# Mutations in a minibinder against a Bacteroides plasmid stabilization protein

The binder covered a surface formed by the target's N-terminal strand and the two helices that follow it, where hydrophobic side chains lie among acidic and polar ones. The target was a Bacteroides plasmid stabilization system protein, or possibly one domain of it.

Target sequence: MEVVWSDLALESFSDILQYVQGFFGKKTADDIAVKMISFIESLGCSPRLGRELSHLSQYGEIRCVFYKQNHIYYQVVEDRIEVIMIWDGRQDPHRLQNLLIGFLTK

Starting binder, 92 residues: QKRRRRFSRRTLAAQLAMSAAVRILERYDDDDDDDGDEDLVKEVYKNLKKIKSSGISRMVLRIFYLYLIRKAKSRRLRRIVRRLFKKLLRRQ

The two are predicted to dock like this:
């Protein structure tokens, strides 16, 4: 199944990698990035690995999976996975909800 | 009512060019050292230029670089990808 990244997914992942690079250096950030990309690509083979978020079902099949200290929000559509956002669990949960709902109501 | 795109034309164009670059690398993943390198370099760089000209941010470009490095299975291919990205970013 094809994996496609939304603008929000790329931007949120960029923000996380910038943070990791600043605190732990470029090598650590690159290692995390490669592993995250590999894992997200593997969702194409196991699209329902993440738990379904039933409270968002009006927007479609929205799932969340946890990997390397981050939550990955994605939508399963007929022929692809759409990556919505990558979220560090230390960030403000109200911001998470606003970004996720804002994305899904577009 | 106005709806914002989940996927900008910029981001989609960059991802298509990235997919093309990946397919090129997969064709050459078991190549000899000098077999087809000039064609490989030309085709990959053409797609890297499309990615840069799409106007995506520098950090997103780095994400695509790391993805491409992941798909380059041999040390030789990874060196080519690194060299091409250096060229792309430095106008050298």
């Amino acid at each position: 199944m094809e994996v496609v990244w939304s603008d929000l997914a790329l931007e949120s992942f960029s923000d996380i990698l910038q943070y990791v690079q600043g605190f732990f250096g470029k090598k650590t950030a690159d290692d995390i990035a490669v592993k995250m990309i590999s894992f997200i690509e593997s969702l194409g083979c196991s699209p329902r690995l993440g738990r379904e978020l039933s409270h968002l079902s009006q927007y479609g099949e929205i799932r969340c999976v946890f990997y390397k200290q981050n939550h990955i929000y994605y939508q399963v559509v007929e022929d692809r996975i759409e990556v919505i956002m990558i979220w560090d669990g230390r960030q403000d949960p109200h911001r998470l909800q606003n970004l996720l709902i804002g994305f899904l109501t577009k | 009512q106005k709806r914002r795109r989940r996927f900008s034309r910029r981001t989609l164009a960059a991802q298509l060019a990235m997919s093309a670059a990946v397919r090129i690398l997969e064709r050459y993943d078991d190549d000899d050292d000098d077999d087809g390198d000039e064609d490989l370099v030309k085709e990959v760089y053409k797609n890297l230029k499309k990615i840069k000209s799409s106007g995506i941010s520098r950090m997103v470009l780095r994400i695509f670089y790391l993805y491409l490095i992941r798909k380059a299975k041999s040390r030789r291919l990874r060196r080519i990808v690194r060299r091409l990205f250096k060229k792309l970013l430095r106008r050298q």

Every structure, and every gain, loss or lack of effect described here, was estimated by computation rather than measured. At each step a script mutated the incumbent, the best design so far, and the variant was compared with it. Mutated residues belong to the binder, and their contact partners to the target.

## Step 1: M18K, V22I and Y67M

Met18 and Val22, in the binder's first helix, had no persistent contacts. Tyr67, in its third, lay against Ile37 and Glu41, hydrogen-bonding to the latter. Predicted binding was stronger, and the variant became the incumbent. Met67 packed against Trp5 and Ile37, while Lys18 and Ile22 made no lasting contact. A flexible nonpolar chain may suit that hydrophobic patch, although no mutation was tested alone.

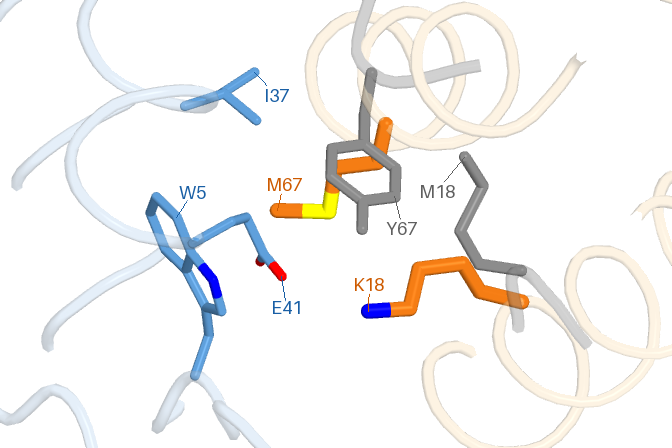
Y67M and M18K near Trp5, Ile37 and Glu41, with old side chains gray, new ones orange and target residues blue. Only one of the repeated predictions is pictured each time, with dashes for its possible hydrogen bonds; the text counts only contacts that most of the models share.

## Step 2: R3T, R4L and I63V

Arg3 and Arg4, in the N-terminal loop, lacked stable partners, whereas Ile63 in the third helix touched Phe13, Ser14 and Leu17. The variant was inferior by the score. Thr3 grazed Glu82, Leu4 stayed free, and the shorter Val63 no longer reached Leu17, perhaps leaving the surface underfilled.

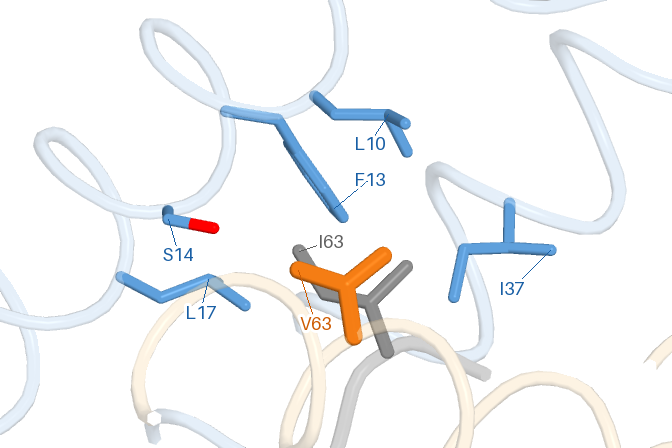
I63V beside the target's Phe13, Ser14 and Leu17.

## Step 3: Q15N

Gln15, in the first helix, hydrogen-bonded to the backbone of Trp5. The mutation was predicted to be beneficial and was carried forward. Asn15 kept that bond and added packing against Val4. Being one methylene shorter, the amide probably fitted more snugly against the target's strand.

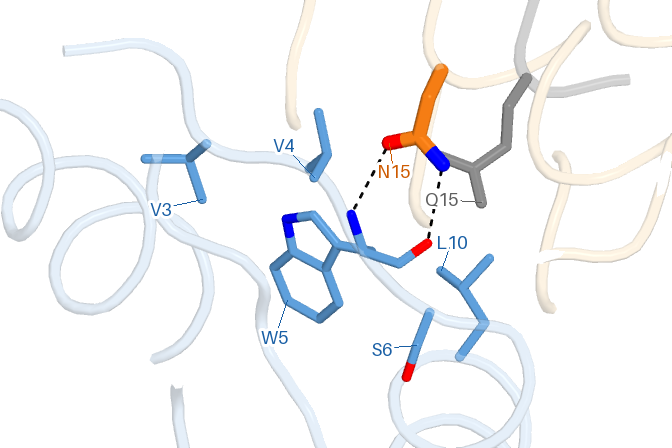
Q15N beside the target's Val4 and Trp5.

## Step 4: M59I, V60K and M67Q

Along the third helix, Met59 touched Ser14, Leu17 and Gln18, Val60 touched Leu10, and Met67 touched Trp5 and Ile37. Predicted binding weakened. Lys60 formed a salt bridge with Glu11 and Gln67 a hydrogen bond with Glu41, but Gln67 left its hydrophobic patch and Ile59 missed Leu17. The new polar bonds apparently did not repay these losses.

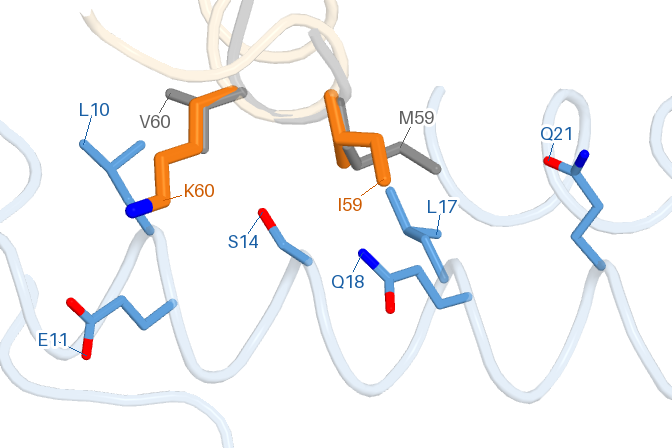
M59I and V60K near the target's Leu10, Glu11, Ser14 and Leu17.

## Step 5: F7H, S19N and I63M

Phe7, in the loop, rested on Val4, Trp5, Ser6 and Glu82. Ser19 hydrogen-bonded to Glu2, and Ile63 contacted Phe13, Ser14 and Leu17. The combination was predicted to be deleterious. His7 lost Trp5, Asn19 bonded to the Val3 backbone instead, and Met63 exchanged Ser14 for Ile37. The smaller, more polar ring was one plausible cause.

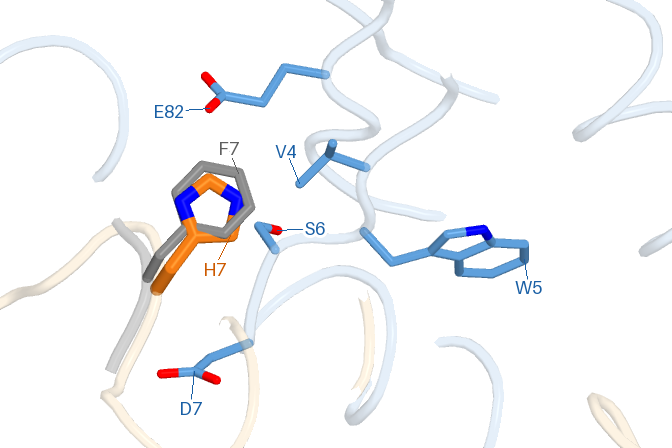
F7H near the target's Val4, Trp5, Ser6 and Glu82.

## Step 6: R6E, F7Y and K18D

Arg6 packed against Phe103 and Leu104 and hydrogen-bonded to Gln75 and the Leu104 backbone, while Phe7 covered the strand. Lys18 by now bonded to the Val3 backbone and paired with Glu41. The variant was far inferior by the score, and could not be placed reliably. Two charge reversals facing an acidic surface may have caused repulsion.

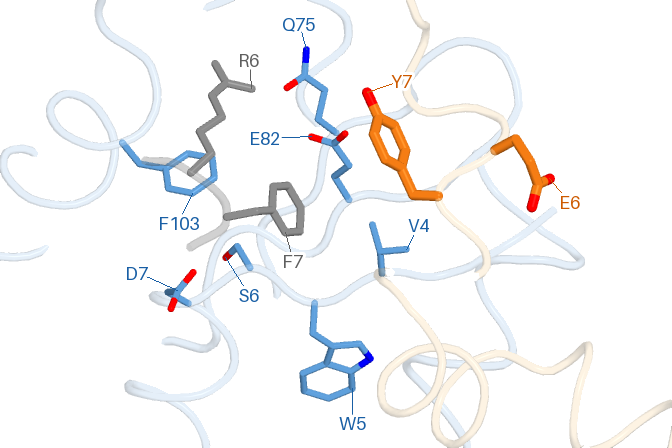
R6E and F7Y, superimposed on the earlier design's pose, near the target's Trp5, Asp7, Gln75 and Phe103.

## Step 7: F7H, N15H and R62P

Phe7 and Asn15 both contacted Val4 and Trp5, and Arg62 formed a salt bridge with Asp30, close to Lys26. Predicted binding was much weaker, with no dependable binding geometry. Proline may have distorted the third helix, though either histidine could also have contributed.

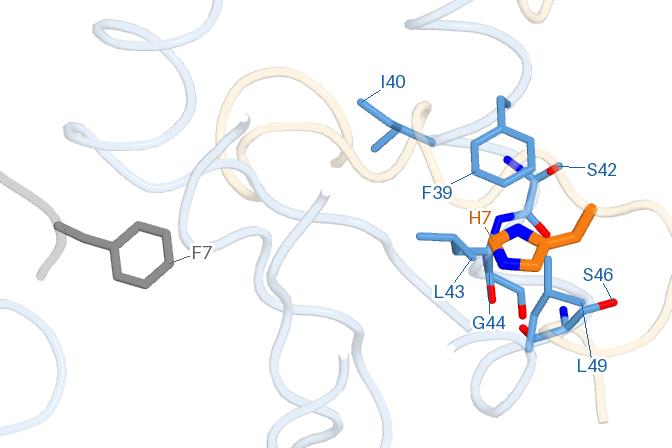
F7H, superimposed on the earlier design's pose, with the target's Phe39, Ile40 and Leu43.

## Step 8: R70H

Arg70, in the third helix, touched Ser38 and hydrogen-bonded to it. The mutation was predicted to be neutral, so the incumbent stayed. His70 packed against Ser38 and Glu41 without that bond, suggesting it was dispensable.

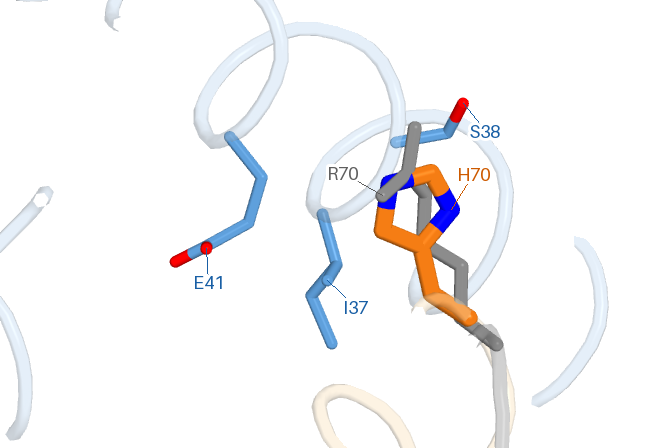
R70H beside the target's Ser38 and Glu41.

## Step 9: N15F, K18R and F64Y

Asn15 and Lys18 bonded to the backbone of the strand, Lys18 also paired with Glu41, and Phe64 lay on Leu10. These mutations were predicted to be strongly deleterious. Tyr64 retained Leu10, but Phe15 kept only Val4, and Arg18 merely brushed Val3 and Glu41. The binder's Ser19 also lost Glu2, so added bulk had probably disrupted the polar bonds along the strand.

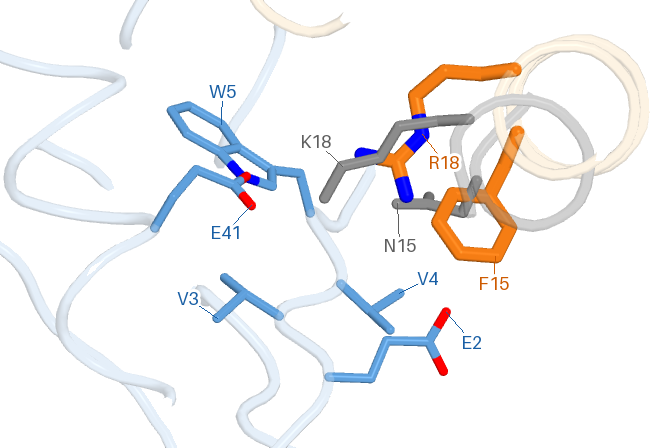
N15F and K18R near the target's Val3, Val4, Trp5 and Glu41.

## Step 10: F7Q

Phe7 lay across Val4, Trp5, Ser6 and Glu82. With this mutation alone, predicted binding was weaker. Gln7 held no lasting contact, and the binder's Arg6 let go of Leu104, implying that the hydrophobic ring helped anchor the loop.

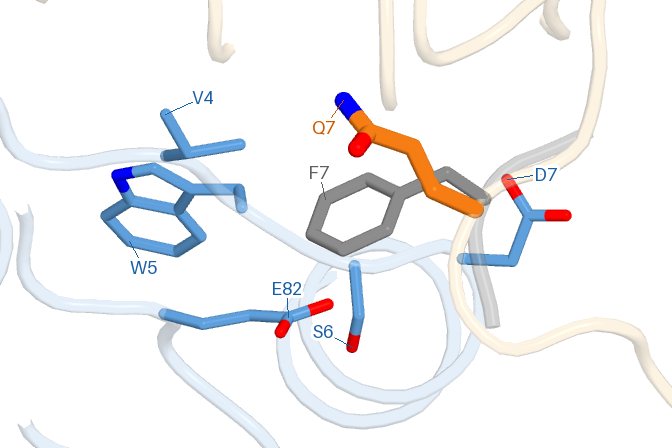
F7Q near the target's Val4, Trp5, Ser6 and Glu82.

## Step 11: R3N

Arg3 only grazed Lys106. The variant was level with the incumbent by the score and was not retained. Asn3 had no stable partner, and a few contacts lapsed elsewhere without evident cost.

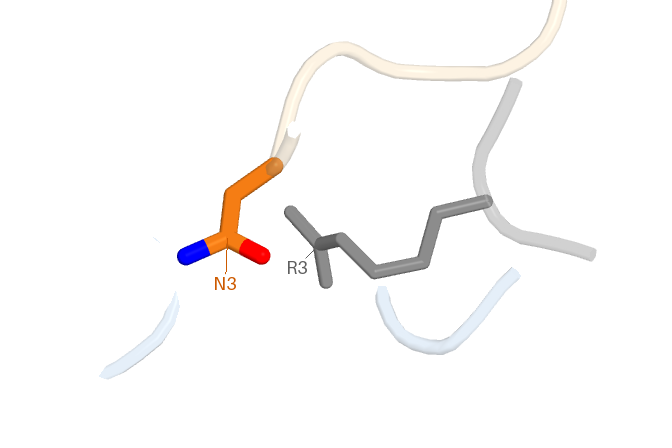
R3N, with the old binder superimposed on the new pose and no target residue near enough to draw.

## Step 12: R3S

This mutation also replaced Arg3, with its marginal contact to Lys106. Predicted binding was essentially unchanged, and the incumbent stood. Ser3 made no persistent contact, consistent with a position outside the working interface.

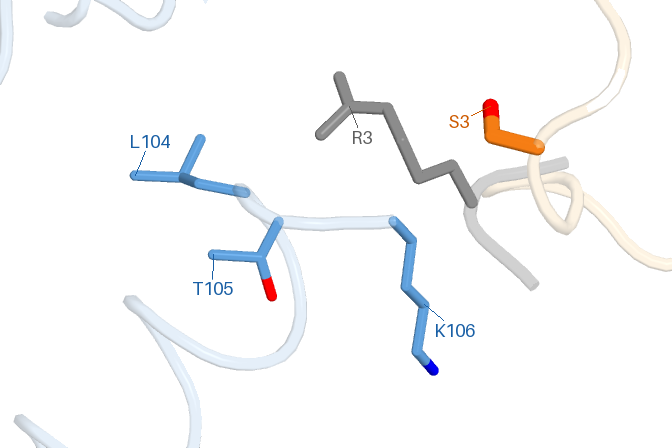
R3S near the target's Leu104, Thr105 and Lys106.

## Step 13: R27A, R70A and L77I

Arg27 in the first helix and Leu77 in the fourth had no steady partners, while Arg70 bonded to Ser38. The variant was far superior by the score and became the incumbent. Ala70 packed against Ile37 and Ser38, and the binder's Arg62, Leu66 and Lys71 gained contacts with Leu17, Asp30 and Glu41, respectively, although some packing was lost elsewhere. A small side chain may have let the helix settle better. Ala27 and Ile77 remained off the interface, but could have acted through the binder's fold.

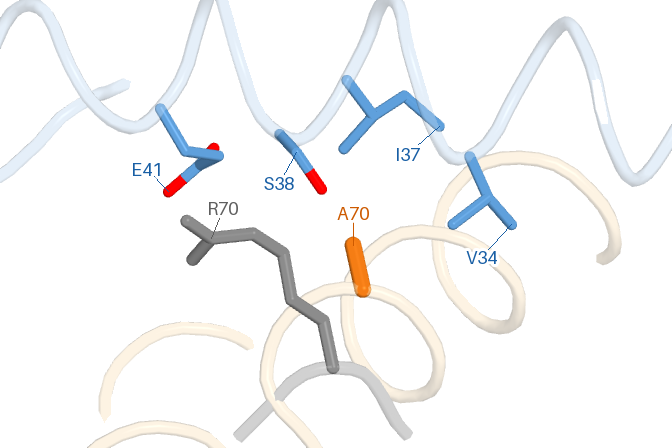
R70A beside the target's Ile37 and Ser38.

## Step 14: V60Y

Val60 packed against Leu10. Its replacement was predicted to be highly deleterious, and no trustworthy complex emerged. The site probably lacked room for an aromatic ring, and the long lysine had also been part of an inferior variant.

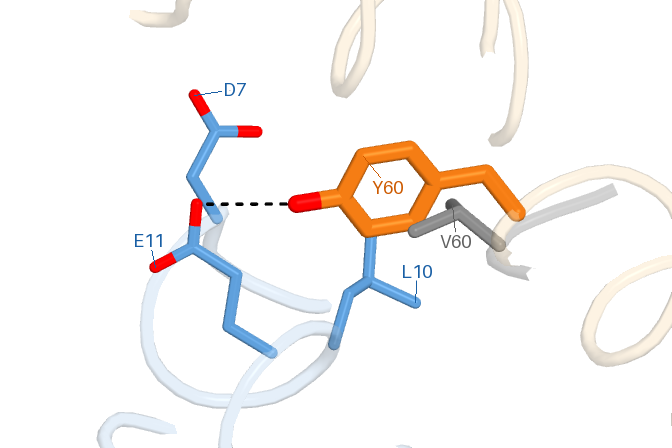
V60Y near the target's Asp7, Leu10 and Glu11.

## Step 15: K71M

Lys71, in the third helix, lay against Glu41. The predicted effect was neutral, leaving the incumbent in place. Met71 preserved the contact, so the positive charge appeared unnecessary.

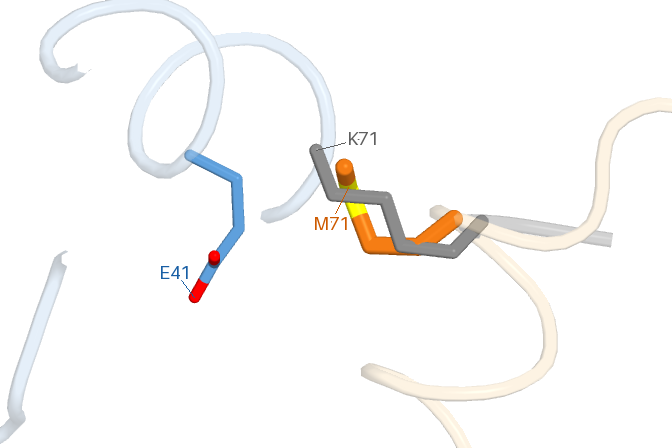
K71M beside the target's Glu41.

## Step 16: M59I

Met59 touched Ser14, Leu17 and Gln18. Predicted binding hardly changed, and the mutation was not kept. Ile59 retained Ser14 and Leu17, suggesting that either nonpolar chain sufficed. This pointed to V60K or M67Q as the problem in step 4, although the incumbent had since changed.

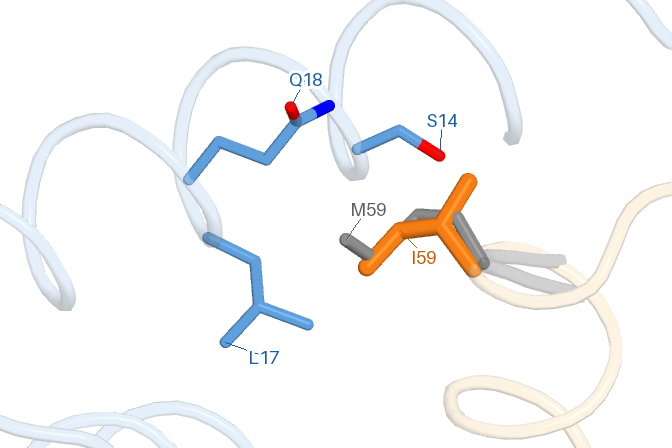
M59I near the target's Ser14, Leu17 and Gln18.

## Step 17: R3N

Arg3 still made only glancing contact with Lys106. The mutation was again predicted to be neutral and was set aside. As before, Asn3 found no lasting partner.

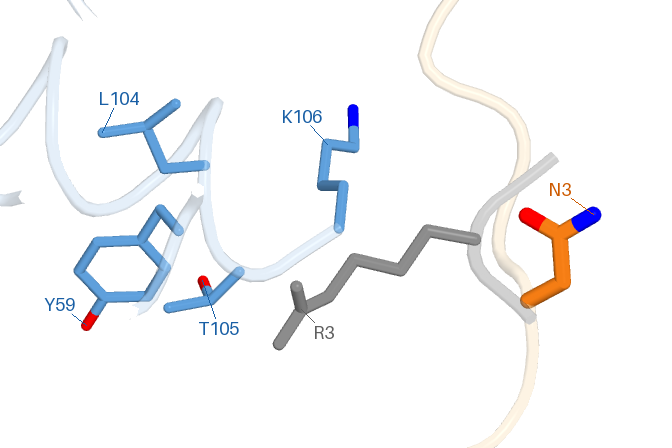
R3N, with the target's Tyr59, Leu104 and Lys106 drawn.

## The final design

The best design came from step 13 and carried Q15N, M18K, V22I, R27A, Y67M, R70A and L77I. It was far superior to the start by the score, and its interface was predicted with confidence.

Final binder: QKRRRRFSRRTLAANLAKSAAIRILEAYDDDDDDDGDEDLVKEVYKNLKKIKSSGISRMVLRIFYLMLIAKAKSRRIRRIVRRLFKKLLRRQ

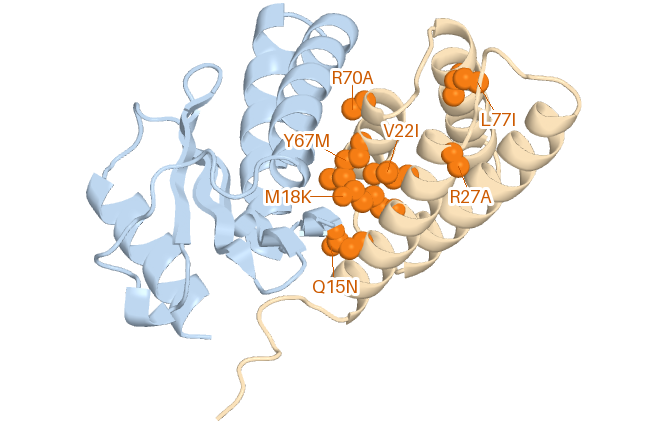
The final complex, with the target pale blue, the binder pale orange and side chains differing from the start as orange spheres.

## What the predictions favored

Along the target's strand, the predictions favored a hydrophobic ring at binder position 7 and a compact amide at 15, both supported by single mutations. The binder's Lys18 and Ser19 extended the polar bonding, its Ser8 and Thr11 held Asp7, and its Arg6 reached Gln75, Phe103 and Leu104.

Against the target's helices, they favored nonpolar side chains of fitting size: methionine or isoleucine at binder position 59, valine at 60, isoleucine at 63, methionine at 67 and alanine at 70, with the binder's Arg62 paired to Asp30. The preferences at 63, 67 and 70 rested on combined mutations. Binder positions 3 and 71 tolerated the replacements tried.

The predictions argued against glutamine at binder position 7 and tyrosine at 60. Less directly, they disfavored bulky rings at 15, acidic residues at 6 and 18, proline at 62, and trading hydrophobic packing for polar bonds.